Side-chain replacements in an antibody Fv against protein S100

An arginine on one helix of the target, protein S100, lies where the two chains of this antibody Fv meet, within reach of both an acidic and a basic side chain of the binder. Around it are nonpolar helical surfaces and several other charged residues. All structures and binding effects described here are predicted by computation, and none has been measured in a laboratory.

Target sequence: MAKMSSPTETERCIESLIAVFQKYAGKDGNKTNLSKTEFLSFMNTELAAFTKSQKDAGVLDRMMKRLDVNSDGQLDFQEFLNLIGGLAVACHESLTSSRKFI

Starting design: VH: QVQLVQSGAEVKKPGSSVKVSCKASGGSFVLDVIHWVRQAPGQGLEWIGRILVIAGKANYNQKFKGRATITADKSTSTAYMELSSLRSEDTAVYYCARRSLVGPGSDVYWGQGTLVTVSS VL: QIQLTQSPSSLSASVGDRVTITCSASSSDSDIYWYQQKPGKAPKAWIYYGTNLVSGVPSRFSGSGSGTDYTLTISSLQPEDFATYYCQQEYGVLWTFGGGTKVEIK

Folding the sequences together gives this model.
Amino acid sequence: MAKMSSPTETERCIESLIAVFQKYAGKDGNKTNLSKTEFLSFMNTELAAFTKSQKDAGVLDRMMKRLDVNSDGQLDFQEFLNLIGGLAVACHESLTSSRKFI
Amino acid sequence: QVQLVQSGAEVKKPGSSVKVSCKASGGSFVLDVIHWVRQAPGQGLEWIGRILVIAGKANYNQKFKGRATITADKSTSTAYMELSSLRSEDTAVYYCARRSLVGPGSDVYWGQGTLVTVSS
Amino acid sequence: QIQLTQSPSSLSASVGDRVTITCSASSSDSDIYWYQQKPGKAPKAWIYYGTNLVSGVPSRFSGSGSGTDYTLTISSLQPEDFATYYCQQEYGVLWTFGGGTKVEIK
């Protein structure tokens, strides 16, 4: 996403998601992907309340393995967005229906 | 409550294709990983593949690569498994199994199974 | 490539007997699961992460093991335990099942 002059609220959200990904990605030298360590750091920092709600010490390892479609131990930006979008949809569903968010 | 309801039994000729559906209710389908497992009469469980619903991407047992296609339709909360070039040895009960990307490891839910019979 | 060797393939035992089923993985992983399957029914989750009983599973069942070698034990076999038991490994995106152990009650 190119930088925008006077961005709208939605544009700011997009810029923030990119910035958060970039903040955690590439500390091991690969800025295009989150390593397992970087993913754990992201989840424990940026989604700490969600992570705590899972009540499973190994939850992040298992999530990473299940998200990692190509089994390379890394998450690219598309996979990162898929996770964020899935969580957002699940949250929205719980607010607009009687179904509980997992 | 989480439920998986599969399409009905099918009788197919060799060389044709079958497409089995698996409709999910309860939970959040977008966070699901849907696995497909088959069981030939008197035999054990055999993994076919899975789909990560949020990505729309599937992974396959190498044995079925090229013949199996697993898809999901988020709008109907339904996963599909299509198996082509059917042979008599593909006669089996086909199960879908649901595991969430999140949630406890104890939570695996199975469909009721779909009998596919391949005969001339 | 990933293999689970489950043994024995079948056994017969009396009510009250201690029954042991083994599962050996070709790769070390703590994500071993056990399923119970009765004839004509879908498998049921029974033990997860090698040692944890799924809610509602009787306490006479236990799971043990680590690394590549895992065991399901029934401390005192009951008539309702007649079933086939499968171990399963989740390795990355892949699922692999053991060959199954049919438990018959004499």
């Amino acid at each position: 996403m190119a930088k925008m002059s006077s961005p709208t609220e939605t544009e700011r959200c997009i810029e923030s998601l990119i910035a958060v990904f970039q903040k955690y990605a590439g500390k091991d030298g690969n800025k295009t992907n989150l390593s397992k360590t970087e993913f754990l750091s992201f989840m424990n920092t940026e989604l700490a309340a969600f992570t705590k709600s899972q009540k499973d010490a190994g939850v992040l390892d298992r999530m990473m393995k299940r998200l990692d479609v190509n089994s390379d131990g890394q998450l690219d930006f598309q996979e990162f967005l898929n996770l964020i979008g899935g969580l957002a949809v699940a949250c929205h569903e719980s607010l607009t229906s009687s179904r509980k968010f997992i | 409550q989480v439920q998986l309801v599969q399409s009905g039994a099918e009788v197919k000729k060799p060389g044709s294709s079958v497409k089995v559906s698996c409709k999910a209710s309860g939970g959040s389908f977008v966070l699901d990983v849907i696995h497909w497992v088959r069981q030939a009469p008197g035999q054990g469980l055999e993994w076919i593949g899975r789909i990560l619903v949020i990505a729309g991407k599937a992974n396959y047992n190498q044995k079925f690569k090229g013949r199996a296609t697993i898809t999901a339709d988020k709008s109907t909360s339904t996963a599909y498994m299509e198996l082509s070039s059917l042979r008599s040895e593909d006669t089996a009960v086909y199960y879908c199994a649901r595991r969430s990307l999140v949630g406890p490891g104890s939570d695996v839910y199975w469909g009721q199974g779909t009998l596919v019979t391949v005969s001339s | 490539q990933i293999q689970l060797t489950q043994s024995p393939s079948s056994l017969s035992a009396s009510v009250g007997d201690r029954v042991t089923i083994t599962c050996s993985a070709s790769s070390s992983d703590s994500d071993i699961y056990w399923y119970q399957q009765k004839p004509g029914k879908a498998p049921k989750a029974w033990i997860y992460y090698g040692t944890n009983l799924v809610s509602g599973v009787p306490s006479r069942f236990s799971g043990s093991g680590s690394g590549t070698d895992y065991t399901l034990t029934i401390s005192s076999l009951q008539p309702e335990d007649f079933a086939t038991y499968y171990c399963q490994q989740e390795y990355g995106v892949l699922w692999t099942f053991g060959g199954g152990t049919k438990v018959e009650i004499k």

Numbering runs sequentially along each chain and follows no antibody scheme. Binder residues carry the prefix VH or VL, and residues without a prefix belong to the target.

The arginine is Arg66. It forms a salt bridge with VL Glu90, lies against VH Arg99, and makes hydrogen bonds with VH Arg50 and VH Ser100. CDR-H1 covers the helix from Gly86 to Glu93, CDR-H2 meets Leu67, Val69 and Asn82, and CDR-H3 reaches Phe50, Gln54 and Met63. VL also engages Arg62 and Lys65. Each step modifies the best design so far, called the parent, and is compared with it.

Step 1. VH Leu31Val, in CDR-H1, sends computed binding sharply down. The leucine rests against Gly86, Leu87, Ala90 and target Phe101, whereas the valine variant cannot be placed reliably on the target. A shorter side chain that branches near the backbone probably fails to reach this nonpolar patch. The starting design remains the parent.

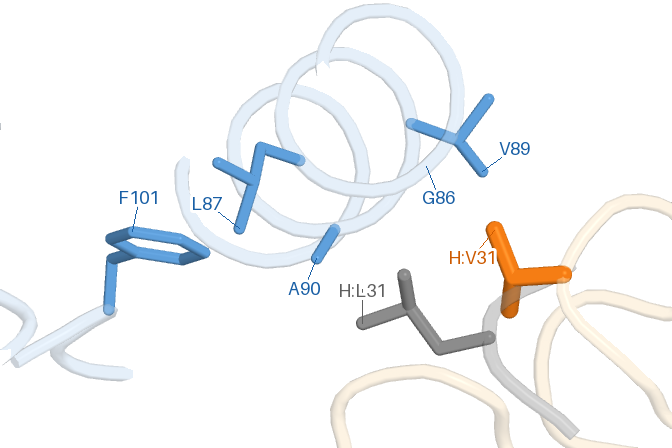
VH Leu31Val is shown with the old side chain in gray, the new one in orange, and target residues, including Gly86, Leu87, Ala90 and Phe101, in blue. These views use one predicted model apiece and draw its polar contacts as dashes; the description keeps to bonds found in a majority of the models.

Step 2. With VH Gly26Glu, VH Val102Arg and VL Asp29Glu together, computed binding goes far down, and all three are dropped. In the parent, VH Gly26 grazes target Arg99, VH Val102 lies against Phe50 and Met63, and VL Asp29 pairs with Lys65. The variant has no dependable bound structure. Putting arginine against two nonpolar residues is a plausible cause, but the replacements cannot be separated here.

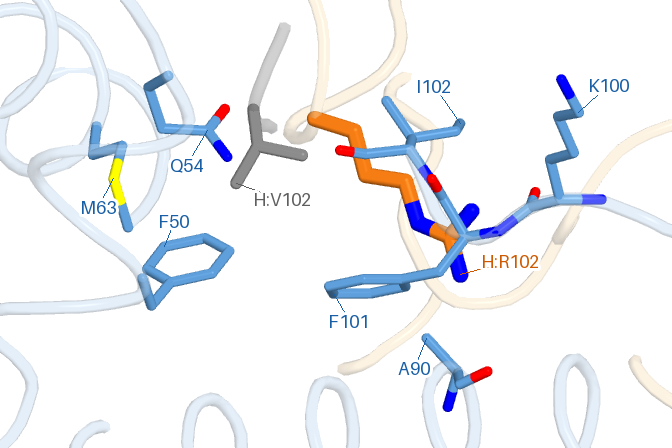
VH Val102Arg is laid onto the parent's pose, near target Phe50, Gln54, Met63 and Phe101.

Step 3. VH Ser28Trp, VH Val102Phe and VL Tyr49His leave computed binding about level. The tryptophan trades a hydrogen bond to Glu93 for packing against Ala90, Glu93, and target Arg99 and Phe101. The phenylalanine keeps Phe50 and Met63 and adds Gln54 and target Phe101. The histidine holds Arg62 but loses the tyrosine's hydrogen bond to Asp56, and VH Leu31 leaves Ala90. Gains and losses may cancel, and the parent is retained.

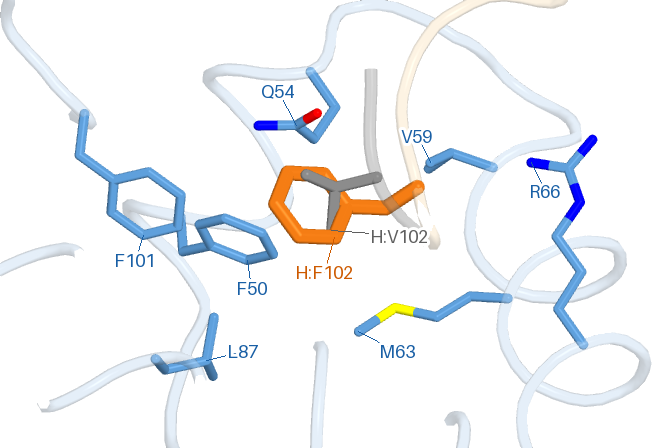
VH Val102Phe appears among target Phe50, Gln54, Met63 and Phe101.

Step 4. The combination of VH Leu52Ile, VH Lys57Asn and VL Asp31Ser takes computed binding steeply down and is discarded. In the parent, VH Leu52 touches Leu67 and Val69, VH Lys57 leans on Val69, and VL Asp31 forms a salt bridge with Arg62. Serine cannot supply that charge, and the CDR-H2 packing may suffer too, but the variant's placement is too uncertain to tell.

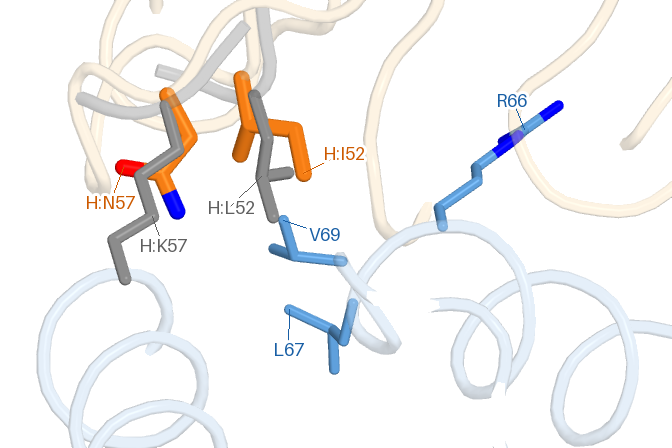
VH Leu52Ile and VH Lys57Asn are drawn with target Arg66, Leu67 and Val69.

Step 5. After VH Val33Leu, computed binding is essentially unchanged. This CDR-H1 valine only brushes Arg66, and the longer leucine settles against it. The added contact seems to be worth little, perhaps because Arg66 is already well surrounded. Valine stays.

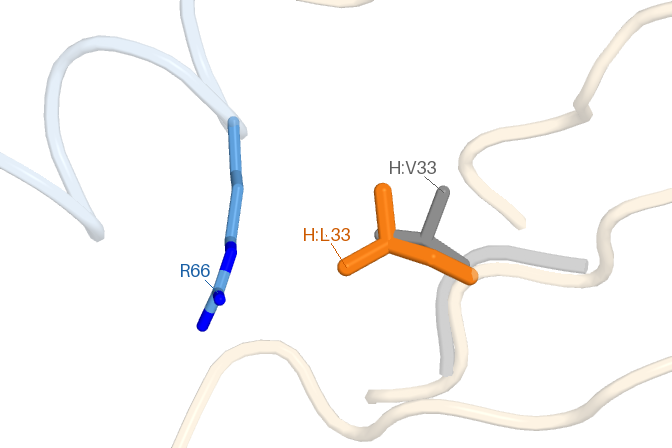
VH Val33Leu is shown beside target Arg66.

Step 6. VH Ile54Met, in CDR-H2, moves computed binding up. Both side chains lie against Asn82, and the only other difference is that VH Leu101 loses its packing with Arg66, so the contacts do not explain the gain. The flexible, unbranched methionine may fit the helix surface more easily. This variant becomes the parent.

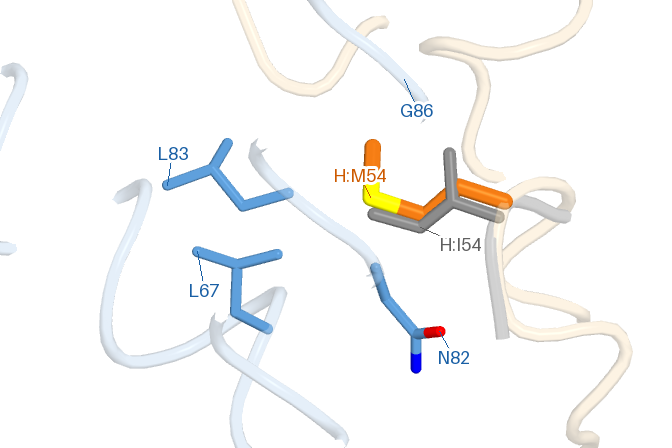
VH Ile54Met appears with target Leu67, Asn82, Leu83 and Gly86.

Step 7. With VL Asp31Gln, in CDR-L1, computed binding goes down by a large margin. The aspartate lies against Arg62 and forms a salt bridge with it, while the neutral glutamine makes no lasting target contact. VH Val33 now meets Arg66, and the backbones of VH Gly103 and VH Gly105 gain hydrogen bonds to Arg62 and Asp56, respectively. These do not compensate, which suggests that the charge pair itself matters. The aspartate is kept.

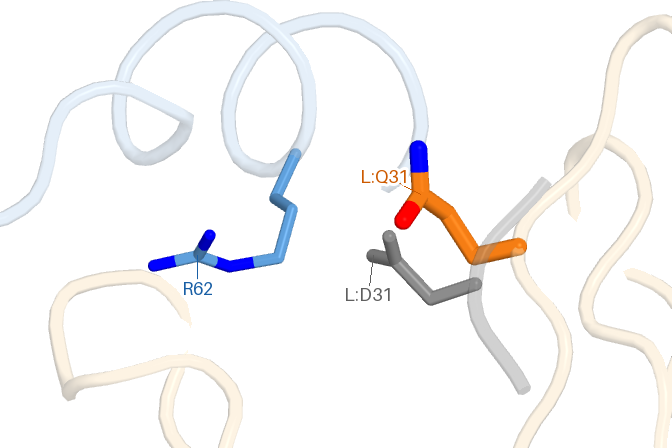
VL Asp31Gln is drawn next to target Arg62.

Step 8. VH Ala55Phe drives computed binding strongly up. Alanine at this CDR-H2 position hardly reaches Asn82, but the ring spreads across Leu67, Val69, Glu79 and Asn82. Its neighbor VH Met54 shifts from Asn82 to Leu83, and VH Leu31 loses touch with Gly86. The likely benefit is burial of nonpolar surface that a methyl group leaves uncovered. The new parent carries both VH Met54 and VH Phe55.

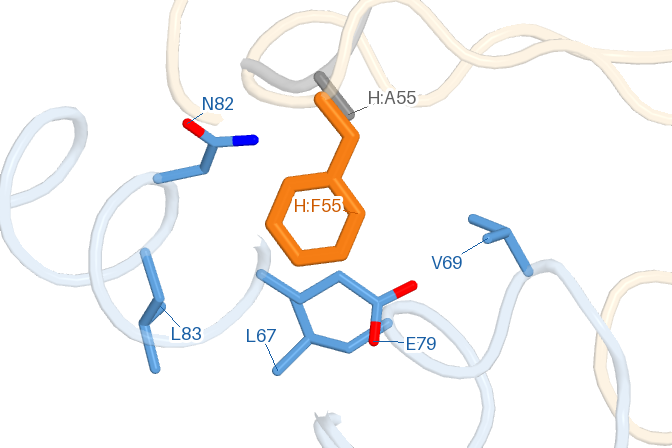
VH Ala55Phe is shown among target Leu67, Val69, Glu79, Asn82 and Leu83.

Step 9. Under VH Val102Lys, in CDR-H3, computed binding goes sharply down. The valine sits on Phe50 and Met63, and no trustworthy complex emerges with lysine. A positive charge is probably costly to bury on this patch, a reading that also fits the arginine of step 2. The parent stands.

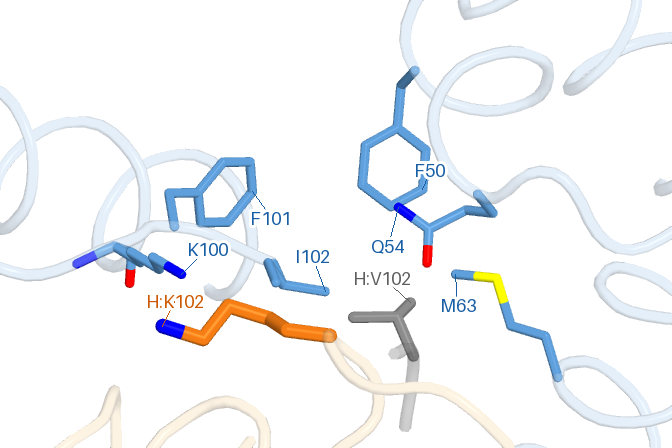
VH Val102Lys is laid onto the parent's pose, near target Phe50, Gln54, Met63 and Lys100.

Step 10. VH Leu52His brings computed binding far down and is not carried forward. The leucine lies against Leu67 and Val69, while the histidine variant finds no well-defined position on the target. These two aliphatic partners presumably suit leucine better than a flat, polar ring. Shape may count as well as polarity, although step 4 does not isolate its isoleucine.

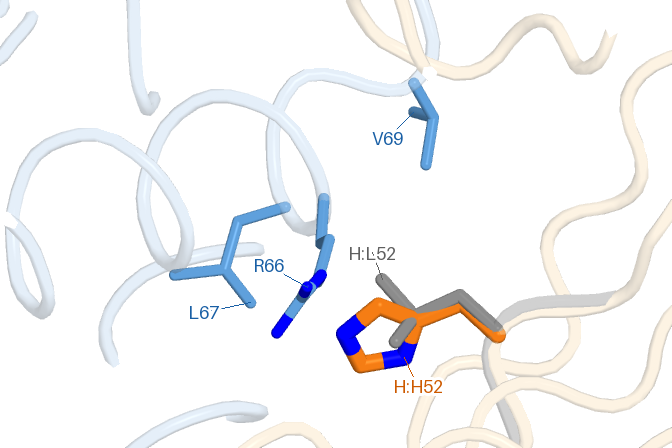
VH Leu52His is superimposed on the parent's pose, with target Arg66, Leu67 and Val69.

Step 11. When VH Ser28Lys, VH Arg99Leu and VL Tyr49Phe are made together, computed binding goes down. The lysine touches Ala90 and Glu93 but lacks the serine's hydrogen bond. The leucine still meets Arg66, now without a like charge, and the phenylalanine still meets Arg62. VH Met54 regains Asn82, but the salt bridge from VL Asp31 to Arg62 disappears, as does the backbone hydrogen bond from VH Gly103 to Gln54. These polar losses may explain the result, though no single replacement can be blamed. None is kept.

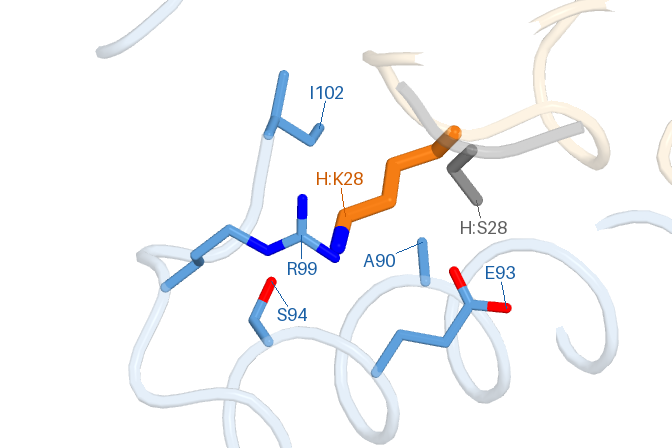
VH Ser28Lys appears with target Ala90, Glu93 and Ser94.

Step 12. With VH Val102Asp, computed binding goes down, so valine remains. The aspartate preserves the contacts with Phe50 and Met63 and adds a salt bridge to target Arg99. VH Val30 gains Ala90, and VH Leu101 gains packing and a backbone hydrogen bond with Arg66, but VH Gly103 loses its bond to Gln54. Stripping water from a carboxylate beside nonpolar residues probably costs more than the salt bridge returns, though the penalty is smaller than for lysine.

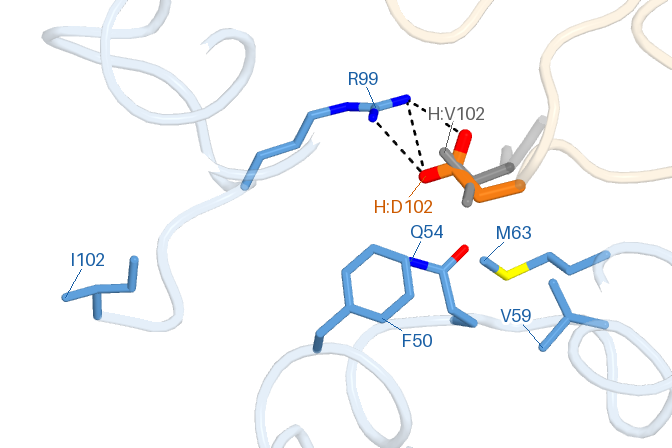
VH Val102Asp is drawn with target Phe50, Gln54, Met63 and Arg99.

Step 13. VH Arg99Trp, in CDR-H3, takes computed binding down. Tryptophan lies against Arg66 as the arginine does and removes the close approach of two positive charges, but VH Phe55 loses Val69. The bulky ring may disturb the surrounding fit, and relieving the repulsion is evidently not enough. The parent is unchanged.

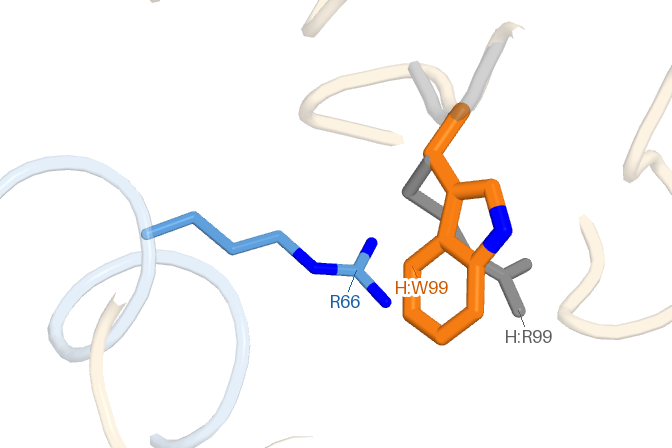
VH Arg99Trp is shown alongside target Arg66.

Step 14. Following VH Val30Leu, in CDR-H1, computed binding goes down. Either side chain touches Gly86 and Val89, so the local contacts offer no explanation. Elsewhere VH Leu31 gains Gly86 and VH Leu101 gains Arg66, while VH Leu101 and VH Val102 both leave Met63. The larger residue may shift how the Fv sits against the helix, and it is not adopted.

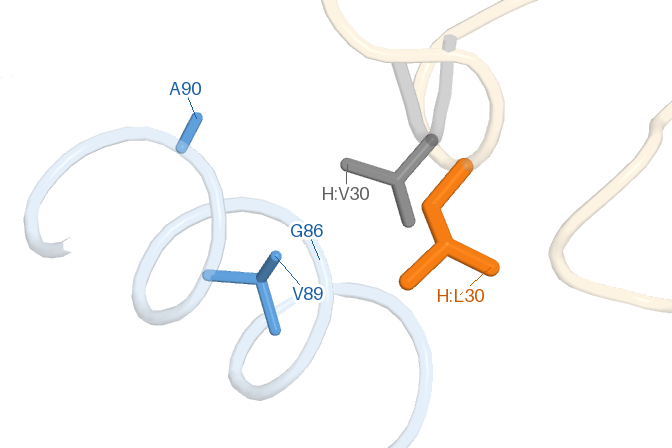
VH Val30Leu appears beside target Gly86, Val89 and Ala90.

Step 15. VH Leu31Met, VH Arg99Ile and VH Val108Leu together send computed binding up. The methionine keeps Ala90 and exchanges target Phe101 for Leu87. The isoleucine rests on Arg66 without a like charge, and VH position 108 has no persistent target contact before or after. VH Leu101 gains Arg66, while it and VH Val102 lose Met63, so that same loss is unlikely to explain step 14 alone. Less repulsion without tryptophan's bulk may help, as may the methionine's reach, but the credit belongs to the set. All three enter the parent.

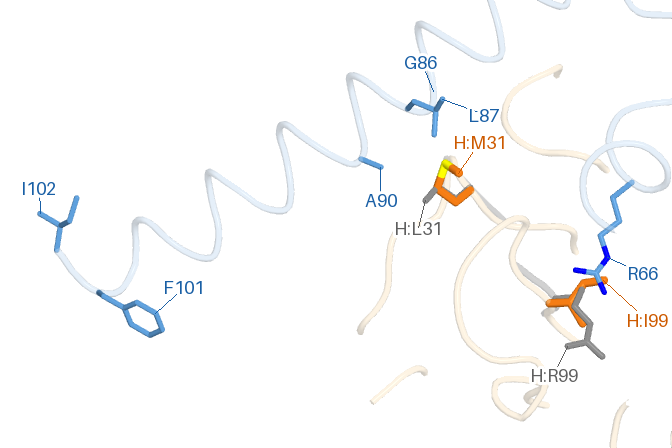
VH Leu31Met and VH Arg99Ile are drawn with target Arg66, Leu87, Ala90 and Phe101.

Step 16. VH Phe55His moves computed binding down. In this parent the phenylalanine covers Leu67, Glu79 and Asn82. Histidine keeps Glu79 and hydrogen-bonds to Asn82 but gives up Leu67, while VH Met31 slides from Ala90 to Gly86. The new polar bond appears to be a poor exchange for nonpolar contact, in agreement with step 8. Phenylalanine is retained.

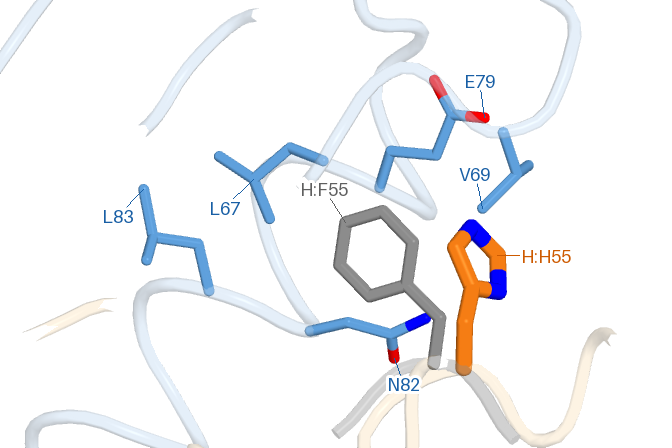
VH Phe55His is shown with target Leu67, Val69, Glu79 and Asn82.

Step 17. With VH Val102Asn, computed binding holds roughly steady. Asparagine keeps Phe50, adds Met63 and hydrogen-bonds to Gln54, while VH Gly103 loses its own bond to that residue. VH Phe55 gains Leu83, and VH Leu101 gains Met63 and a backbone hydrogen bond to Arg66. The extra contacts bring no net benefit, so the parent stands. Comparison with aspartate and lysine suggests that this position tolerates polarity better than charge.

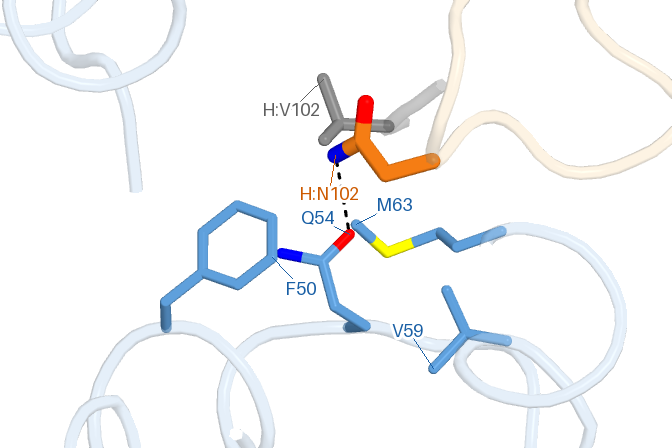
VH Val102Asn appears among target Phe50, Gln54, Val59 and Met63.

Step 18. VH Ser28Thr, VH Met54Ile and VH Phe55Ala bring computed binding down and are set aside. Threonine preserves the hydrogen bond to Glu93 and adds Ala90. Isoleucine touches Asn82 in place of the methionine's Leu83 and Gly86, and alanine abandons Leu67 and Glu79 and only skims Asn82. VH Val30 loses Gly86, and VH Met31 moves there from Ala90. Reversing the gains of steps 6 and 8 is the likeliest cause, and the threonine's own effect is unknown.

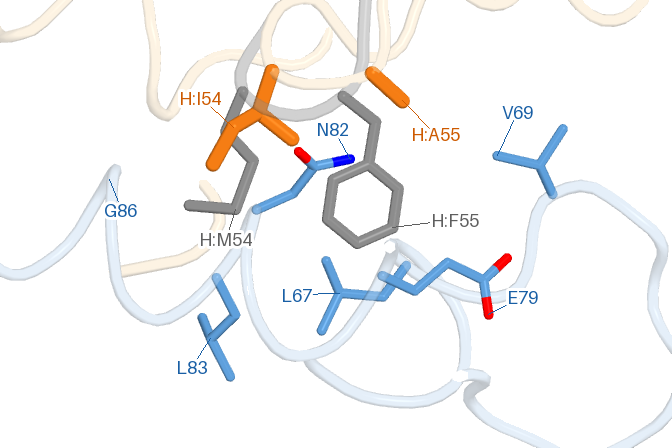
VH Met54Ile and VH Phe55Ala are drawn with target Leu67, Glu79, Asn82, Leu83 and Gly86.

The best design overall is the parent established in step 15, whose computed binding is far above that of the start. It carries VH Leu31Met, VH Ile54Met, VH Ala55Phe, VH Arg99Ile and VH Val108Leu, with VL unchanged, and its interface is predicted with confidence.

Final design: VH: QVQLVQSGAEVKKPGSSVKVSCKASGGSFVMDVIHWVRQAPGQGLEWIGRILVMFGKANYNQKFKGRATITADKSTSTAYMELSSLRSEDTAVYYCARISLVGPGSDLYWGQGTLVTVSS VL: QIQLTQSPSSLSASVGDRVTITCSASSSDSDIYWYQQKPGKAPKAWIYYGTNLVSGVPSRFSGSGSGTDYTLTISSLQPEDFATYYCQQEYGVLWTFGGGTKVEIK

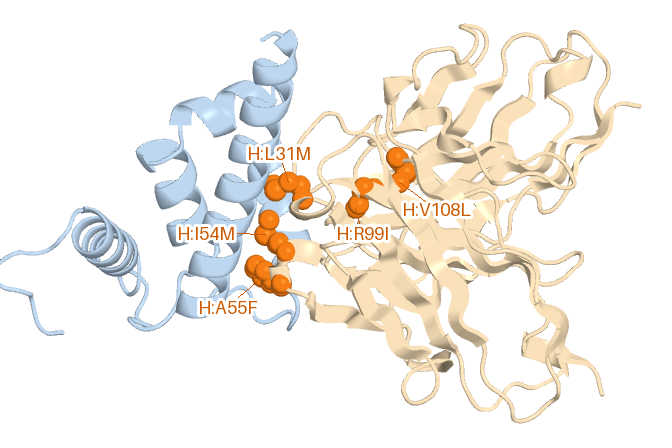
The whole final complex is shown with the target in pale blue, the binder in pale orange, and the side chains that differ from the start as orange spheres.

Against this target, the predictions favor nonpolar coverage from VH joined to acidic partners from VL. The clearest preferences lie in CDR-H2: phenylalanine at VH 55 over Leu67, Glu79 and Asn82, methionine at VH 54 against Leu83 and Gly86, and leucine at VH 52 against Leu67 and Val69. In CDR-H1 they favor a compact valine at VH 30 and a longer nonpolar residue, leucine or methionine, at VH 31, with VH Ser28 retained as a hydrogen-bond partner for Glu93.

The basic residues Arg62, Lys65 and Arg66 pair with VL Asp31, VL Asp29 and VL Glu90, respectively, although only VL Asp31 is tested alone. In the final model Arg66 also hydrogen-bonds to VL Tyr33 and rests against VH Ile99, a residue supported only as part of a set. At VH 102, facing Phe50, a neutral side chain is preferred and valine suffices.

The predictions disfavor charge at VH 102, especially positive charge, as well as histidine at VH 52 or VH 55, valine at VH 31, leucine at VH 30, tryptophan at VH 99, and loss of the acid at VL 31. Added contacts alone do not reliably raise computed binding. The largest predicted gain comes from laying a nonpolar ring on the partly uncovered surface beside Leu67.